Engineer: The target is an oxidoreductase from Brevundimonas, with the sequence: MDVFYCLIHTPEAITPELCVLPGATEVEAVRGLTEVARDWPRLERIDLYRGNHEVRSFAPSDLALVRPIRALAA

The starting minibinder is: PLIDFEELLKKAEEVGSYEGAVDLVREAVKNDEELSDLFDLPVSLLQGHIDENSFRQIMKVMSIYQNSQLNQ

The two are predicted to dock like this:
Amino acid sequence: MDVFYCLIHTPEAITPELCVLPGATEVEAVRGLTEVARDWPRLERIDLYRGNHEVRSFAPSDLALVRPIRALAA
Amino acid sequence: PLIDFEELLKKAEEVGSYEGAVDLVREAVKNDEELSDLFDLPVSLLQGHIDENSFRQIMKVMSIYQNSQLNQ
């Protein structure tokens, strides 16, 4: 399966948010997680899925090691 | 046979209950094991409590998957 999504866990919500991720590869999906995480400053954990399989879980410290794609015009 | 997820979402919105909407989608995809798994996994992970936005995202997941099969 070539579809990636994630579950976004915060301390404020019992039920996580689901967000479809861009790209067709794990690398592209993981890069997308850093952009998603910017919308969630109190993020507890993000769980990455590929189709019906969990790929891995990311804590905030894990996401700090993933470099976001910077805007070219900056 | 291809599933029209836009039509399915409209029908699900008209059902008037979350549980009914979930059952509607589950019935629609029951004959496709992979689509059934793609629906059932996030439903289970969200503990059966899916808000409107997450429901749309799940439908998008299934649509993306189905479209990827058309290009193979």

Analyst: All structures and effects on binding here are computed predictions, not measurements.

Engineer: The first step is L45F+K60F, in the binder's helices 3 and 4. What happens?

Analyst: It ranks far lower than the start, which remains the incumbent. L45 originally rests against target L7 and Y49, and K60 against target V20. With both phenylalanines, the binder has no reliable placement. Added bulk may be the trouble, but neither mutation can be blamed individually.

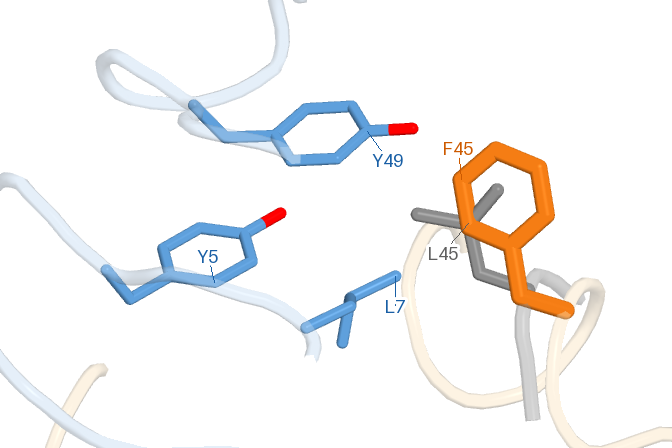
Binder mutation L45F beside target Y5, L7 and Y49, with the old side chain gray, the new one orange and target residues blue. Here and below, any dashes link polar atoms that lie close in one sampled model; the text goes by what most predictions agree on, which may be fewer bonds.

Engineer: What about L41A+L45I, both in helix 3?

Analyst: Predicted binding is reduced. L41 lies against target Y49 and N52, and L45 shares that tyrosine. Shortening one leucine and moving the other's branch point plausibly loosens the packing, though the new pose is too uncertain to show it.

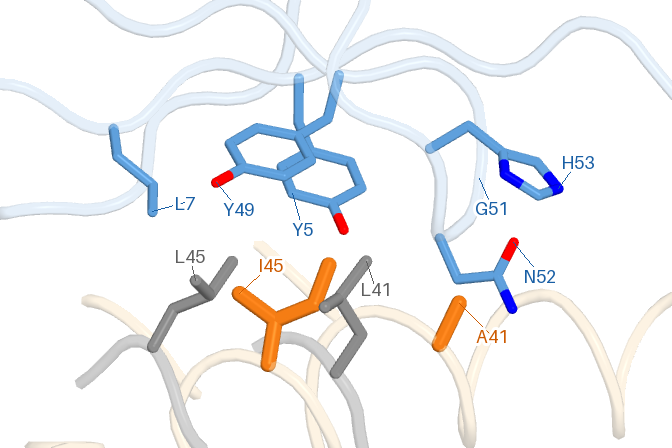
Binder mutations L41A+L45I near target Y5, L7, Y49 and N52.

Engineer: And L45R+I58T, in helices 3 and 4?

Analyst: The predicted effect is strongly negative. Both mutations make hydrophobic contacts polar: L45 meets target L7 and Y49, and I58 meets target L18. No dependable complex emerges. Burying a charge or a hydroxyl may be costly, but their shares cannot be separated.

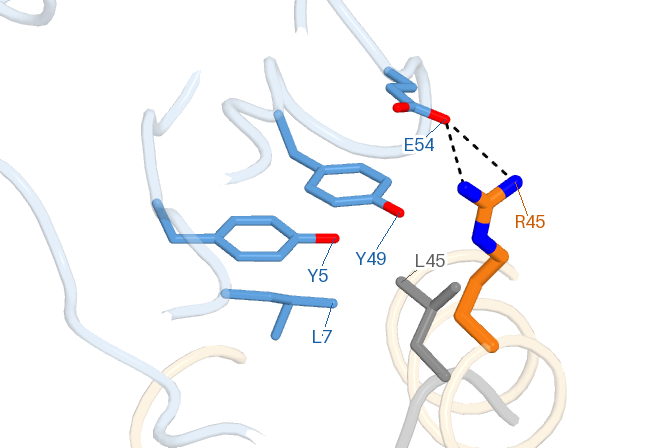
Binder mutation L45R with target Y5, L7, Y49 and E54.

Engineer: How does L46W, in helix 3, fare?

Analyst: It ranks far lower. The leucine sits against target T15 and P16, and this mutation alone leaves the binder's placement uncertain. The large indole probably does not fit beside that target loop.

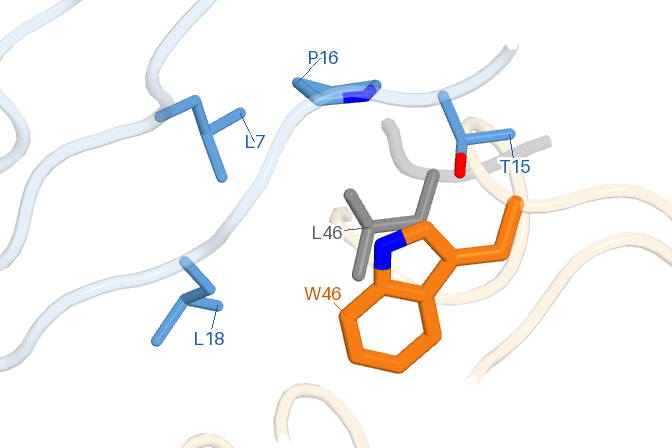
Binder mutation L46W among target L7, T15, P16 and L18.

Engineer: What does D37N do, earlier in that helix?

Analyst: Predicted binding is essentially unchanged, so the start is still the incumbent. The aspartate leans on target N52, while the asparagine only grazes it. Neither that contact nor the negative charge seems important.

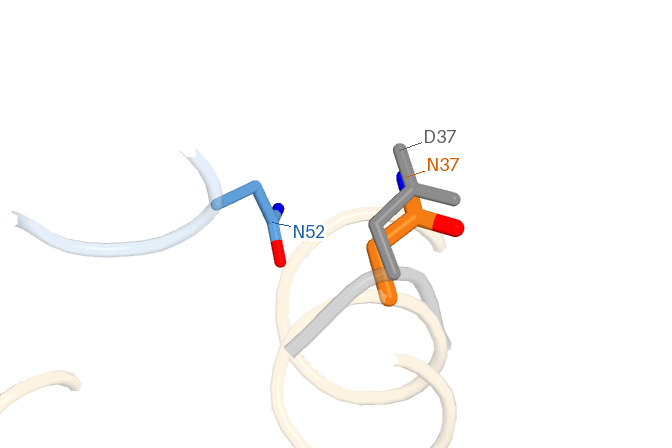
Binder mutation D37N next to target N52.

Engineer: Next is P42L+H49N, in helix 3 and the following loop.

Analyst: The pair ranks higher and becomes the incumbent. P42 hardly reaches target Y5 and L18, whereas leucine packs against both. H49 only brushes target T15, whereas asparagine sits against it and forms a hydrogen bond. Elsewhere, binder Q47 gains a hydrogen bond to the backbone of target I14, and binder Q57 loses one to that of target V20. Replacing proline may also steady the helix, but the credit belongs to the pair.

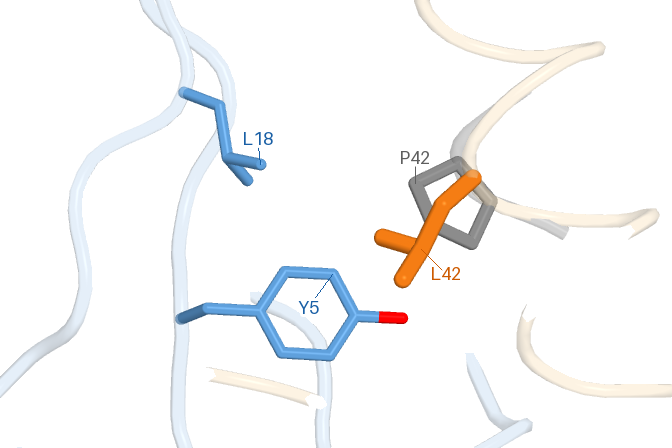
Binder mutation P42L with target Y5 and L18.

Engineer: On that background, what about Y65A in helix 4?

Analyst: It is predicted to be helpful and is carried forward. The tyrosine touches target V3 and G51; alanine touches target M1 and V3. Binder E34 and L38 gain contact with M1, although binder S68 loses its hold there. A small side chain may let the target's N-terminus settle between the helices.

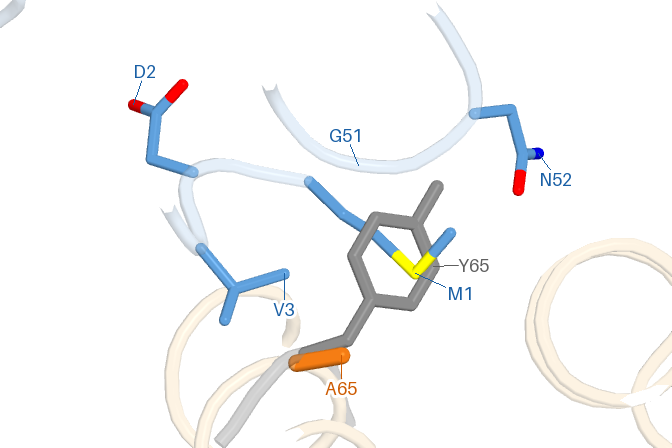
Binder mutation Y65A near target M1, V3 and G51.

Engineer: How does L46Y compare with the incumbent?

Analyst: It ranks lower. Here L46 contacts target P16 and L18. Tyrosine lies against target T15 and P16 and hydrogen-bonds to the backbone of P16 and L18, while binder L42 loses L18. The new bonds apparently fail to repay the lost hydrophobic packing. As with tryptophan, a large ring seems ill suited here.

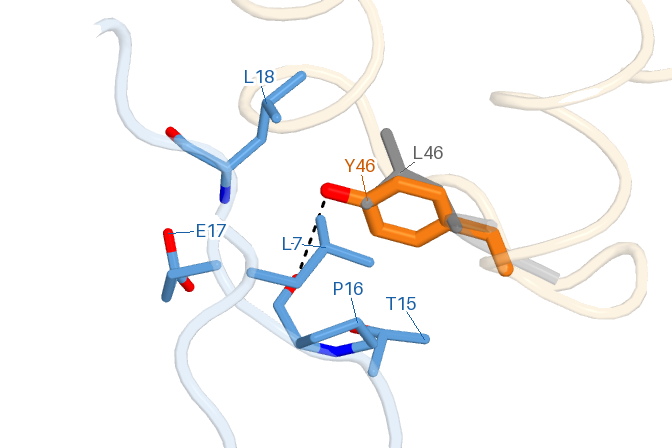
Binder mutation L46Y beside target T15, P16 and L18.

Engineer: And L45W, one position earlier?

Analyst: That is predicted to be harmful. Tryptophan keeps leucine's contacts with target L7 and Y49 and adds Y5, but binder L46 comes away from target P16 and L18. The indole may gain its room at its neighbor's expense.

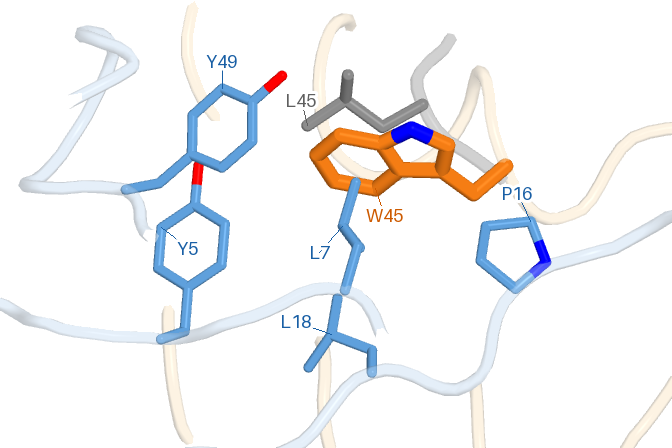
Binder mutation L45W with target Y5, L7, P16, L18 and Y49.

Engineer: What comes of E34H+Q69H, in helices 3 and 4?

Analyst: Predicted binding is reduced. Both original side chains rest on target M1, and neither histidine keeps a consistent target contact. Binder L38 also loses M1, along with its backbone hydrogen bond to target N52. Enclosing M1 seems to matter, though this step isolates neither mutation.

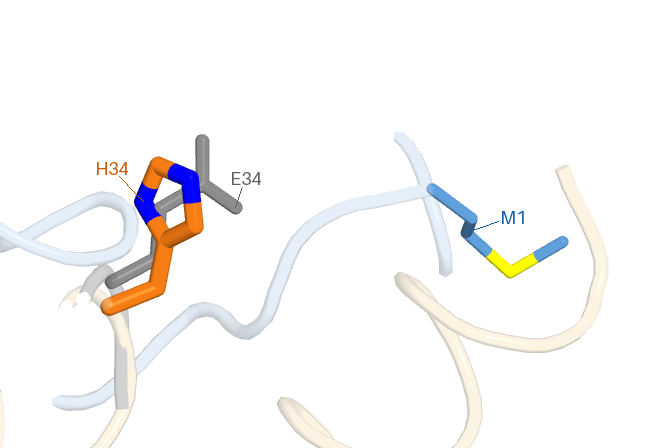
Binder mutation E34H beside target M1.

Engineer: What about D37S?

Analyst: It is predicted to be harmless, and the incumbent stays. Aspartate and serine both merely skim target N52, which again suggests a peripheral position.

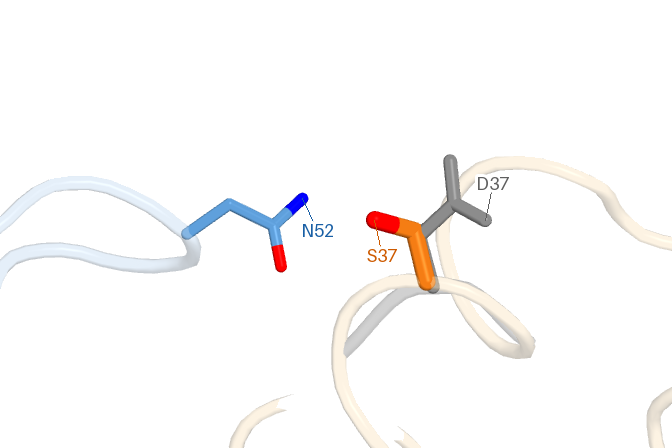
Binder mutation D37S near target N52.

Engineer: And N53E, in helix 4?

Analyst: It ranks about level and is not kept. Asparagine scarcely meets target E17, and glutamate has no lasting contact. Like charges could repel, but this side chain may have room to turn toward solvent.

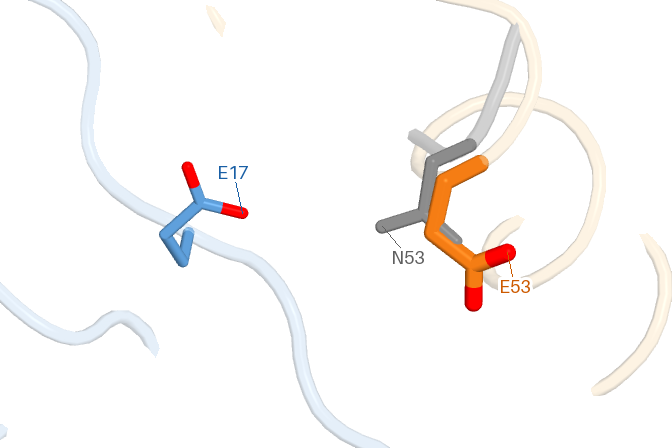
Binder mutation N53E with target E17.

Engineer: Further along helix 4, what does V61G do?

Analyst: Predicted binding is greatly reduced. Valine packs against target V3 and Y5; with glycine, the binder cannot be placed with confidence. Glycine removes the hydrophobic side chain and tends to destabilize helices, and either could contribute.

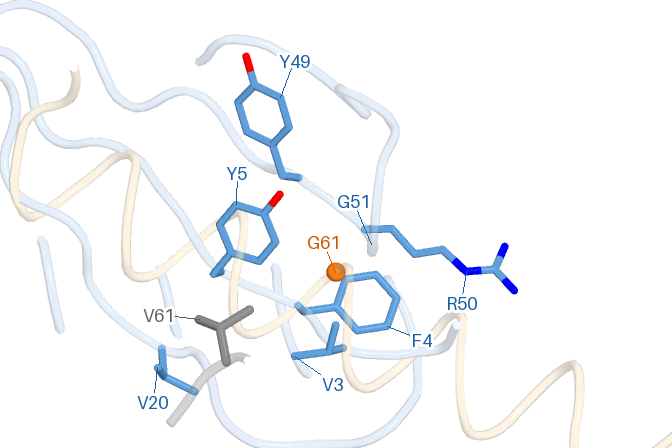
Binder mutation V61G, laid onto the earlier design's pose, near target V3, Y5 and V20.

Engineer: How about Q69R?

Analyst: The predicted effect is roughly neutral, leaving the incumbent in place. Arginine lies against target M1 as glutamine does, although binder L38 loses its backbone hydrogen bond to target N52. A long, flexible side chain may be enough here.

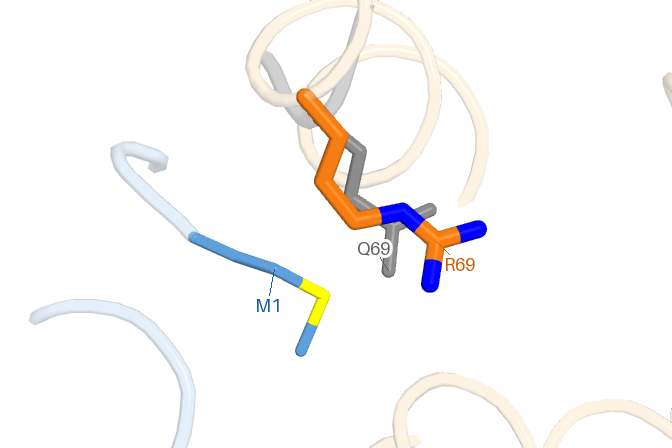
Binder mutation Q69R next to target M1.

Engineer: What happens with A65L?

Analyst: It ranks lower. Alanine touches target M1 and V3, but leucine keeps only V3. Binder E34 and L38 lose M1 too, while binder S68 gains it and gives up a hydrogen bond to the backbone of target D2. This largely reverses Y65A, supporting the idea that bulk here displaces the target's N-terminus.

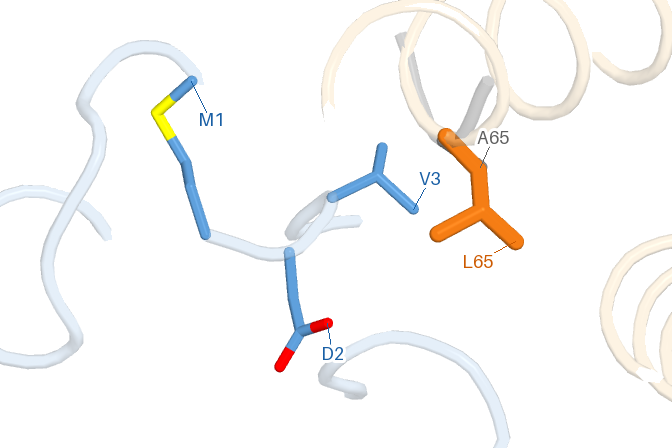
Binder mutation A65L with target M1, D2 and V3.

Engineer: And L38M, in helix 3?

Analyst: The predicted effect is negative. Leucine reaches target M1, Y5, G51 and N52, and its backbone hydrogen-bonds to N52. Methionine retains only M1 and G51. Both are hydrophobic, so leucine's branched shape probably makes the difference.

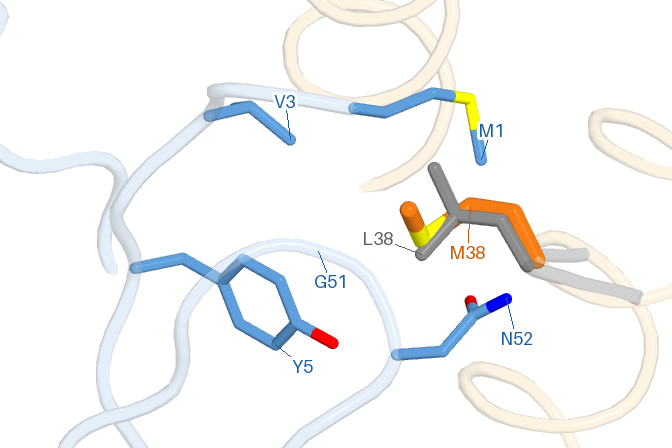
Binder mutation L38M among target M1, Y5, G51 and N52.

Engineer: What does L45F do by itself?

Analyst: Predicted binding is about unchanged, so leucine stays. Phenylalanine adds target Y5 to L7 and Y49, but binder L38 loses Y5 and binder L42 loses target L18, so gains and losses may cancel. This casts suspicion on K60F or the combination in the first step, although the background has since changed.

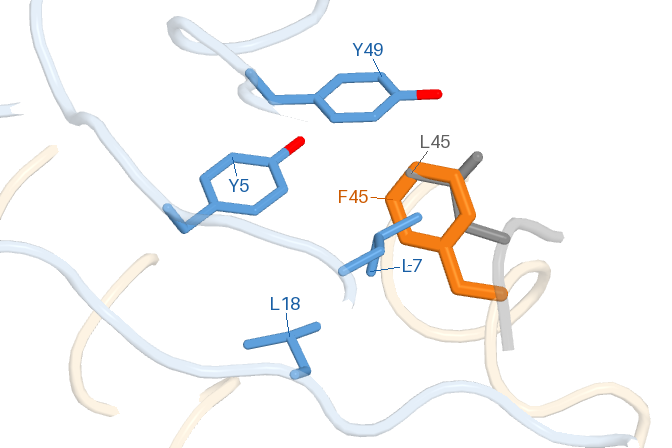
Binder mutation L45F near target Y5, L7, L18 and Y49.

Engineer: And L41H, a helical turn away?

Analyst: Predicted binding is improved, making this the incumbent. Leucine at this stage contacts only target N52. Histidine keeps that, lies against target Y49 and hydrogen-bonds to target Y5. A polar ring plausibly suits these tyrosines by offering both a flat surface and a bonding partner. Nearby, binder L35 gains target M1 and binder L45 gains Y5, while binder L38 loses Y5 and binder L42 loses target L18.

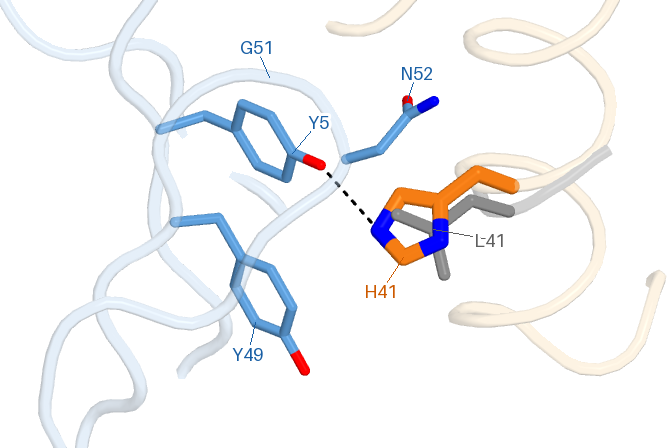
Binder mutation L41H with target Y5, Y49 and N52.

Engineer: Which design is best overall?

Analyst: The one carrying L41H+P42L+H49N+Y65A, which ranks far higher than the start and has a confidently predicted interface: PLIDFEELLKKAEEVGSYEGAVDLVREAVKNDEELSDLFDHLVSLLQGNIDENSFRQIMKVMSIAQNSQLNQ

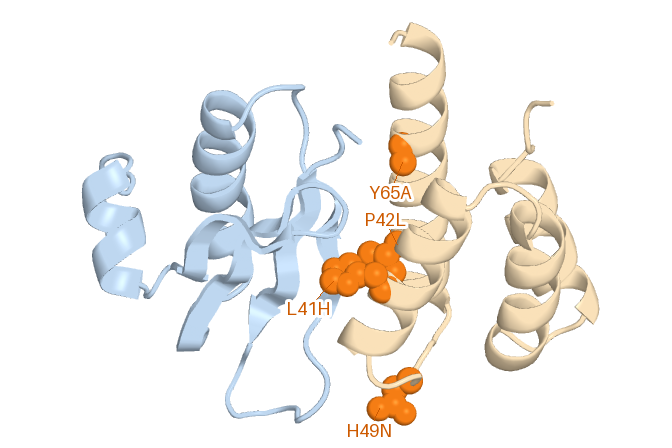
The final complex, with the target pale blue, the binder pale orange and side chains that differ from the start as orange spheres.

Engineer: So what does this target want from a binder?

Analyst: The predictions favor closely fitted hydrophobic side chains across target V3, Y5, L7, L18 and Y49. On the binder, that means leucine at 38 and 46, valine at 61, and leucine at 45, where phenylalanine can be tolerated. Histidine at 41 adds a hydrogen bond to target Y5. Leucine at 42 and asparagine at 49 are favored as a pair, meeting target Y5 and T15.

They also favor a small residue at binder 65, apparently leaving room for target M1 among binder E34, L35, L38 and Q69. Binder positions 37 and 53 look permissive for the polar residues tried.

They disfavor large aromatics at 46, tryptophan at 45, methionine at 38, glycine at 61 and bulk at 65, along with the pairs L45F+K60F, L41A+L45I, L45R+I58T and E34H+Q69H. A new contact or hydrogen bond does not ensure better predicted binding, so weigh it against the packing that its neighbors lose.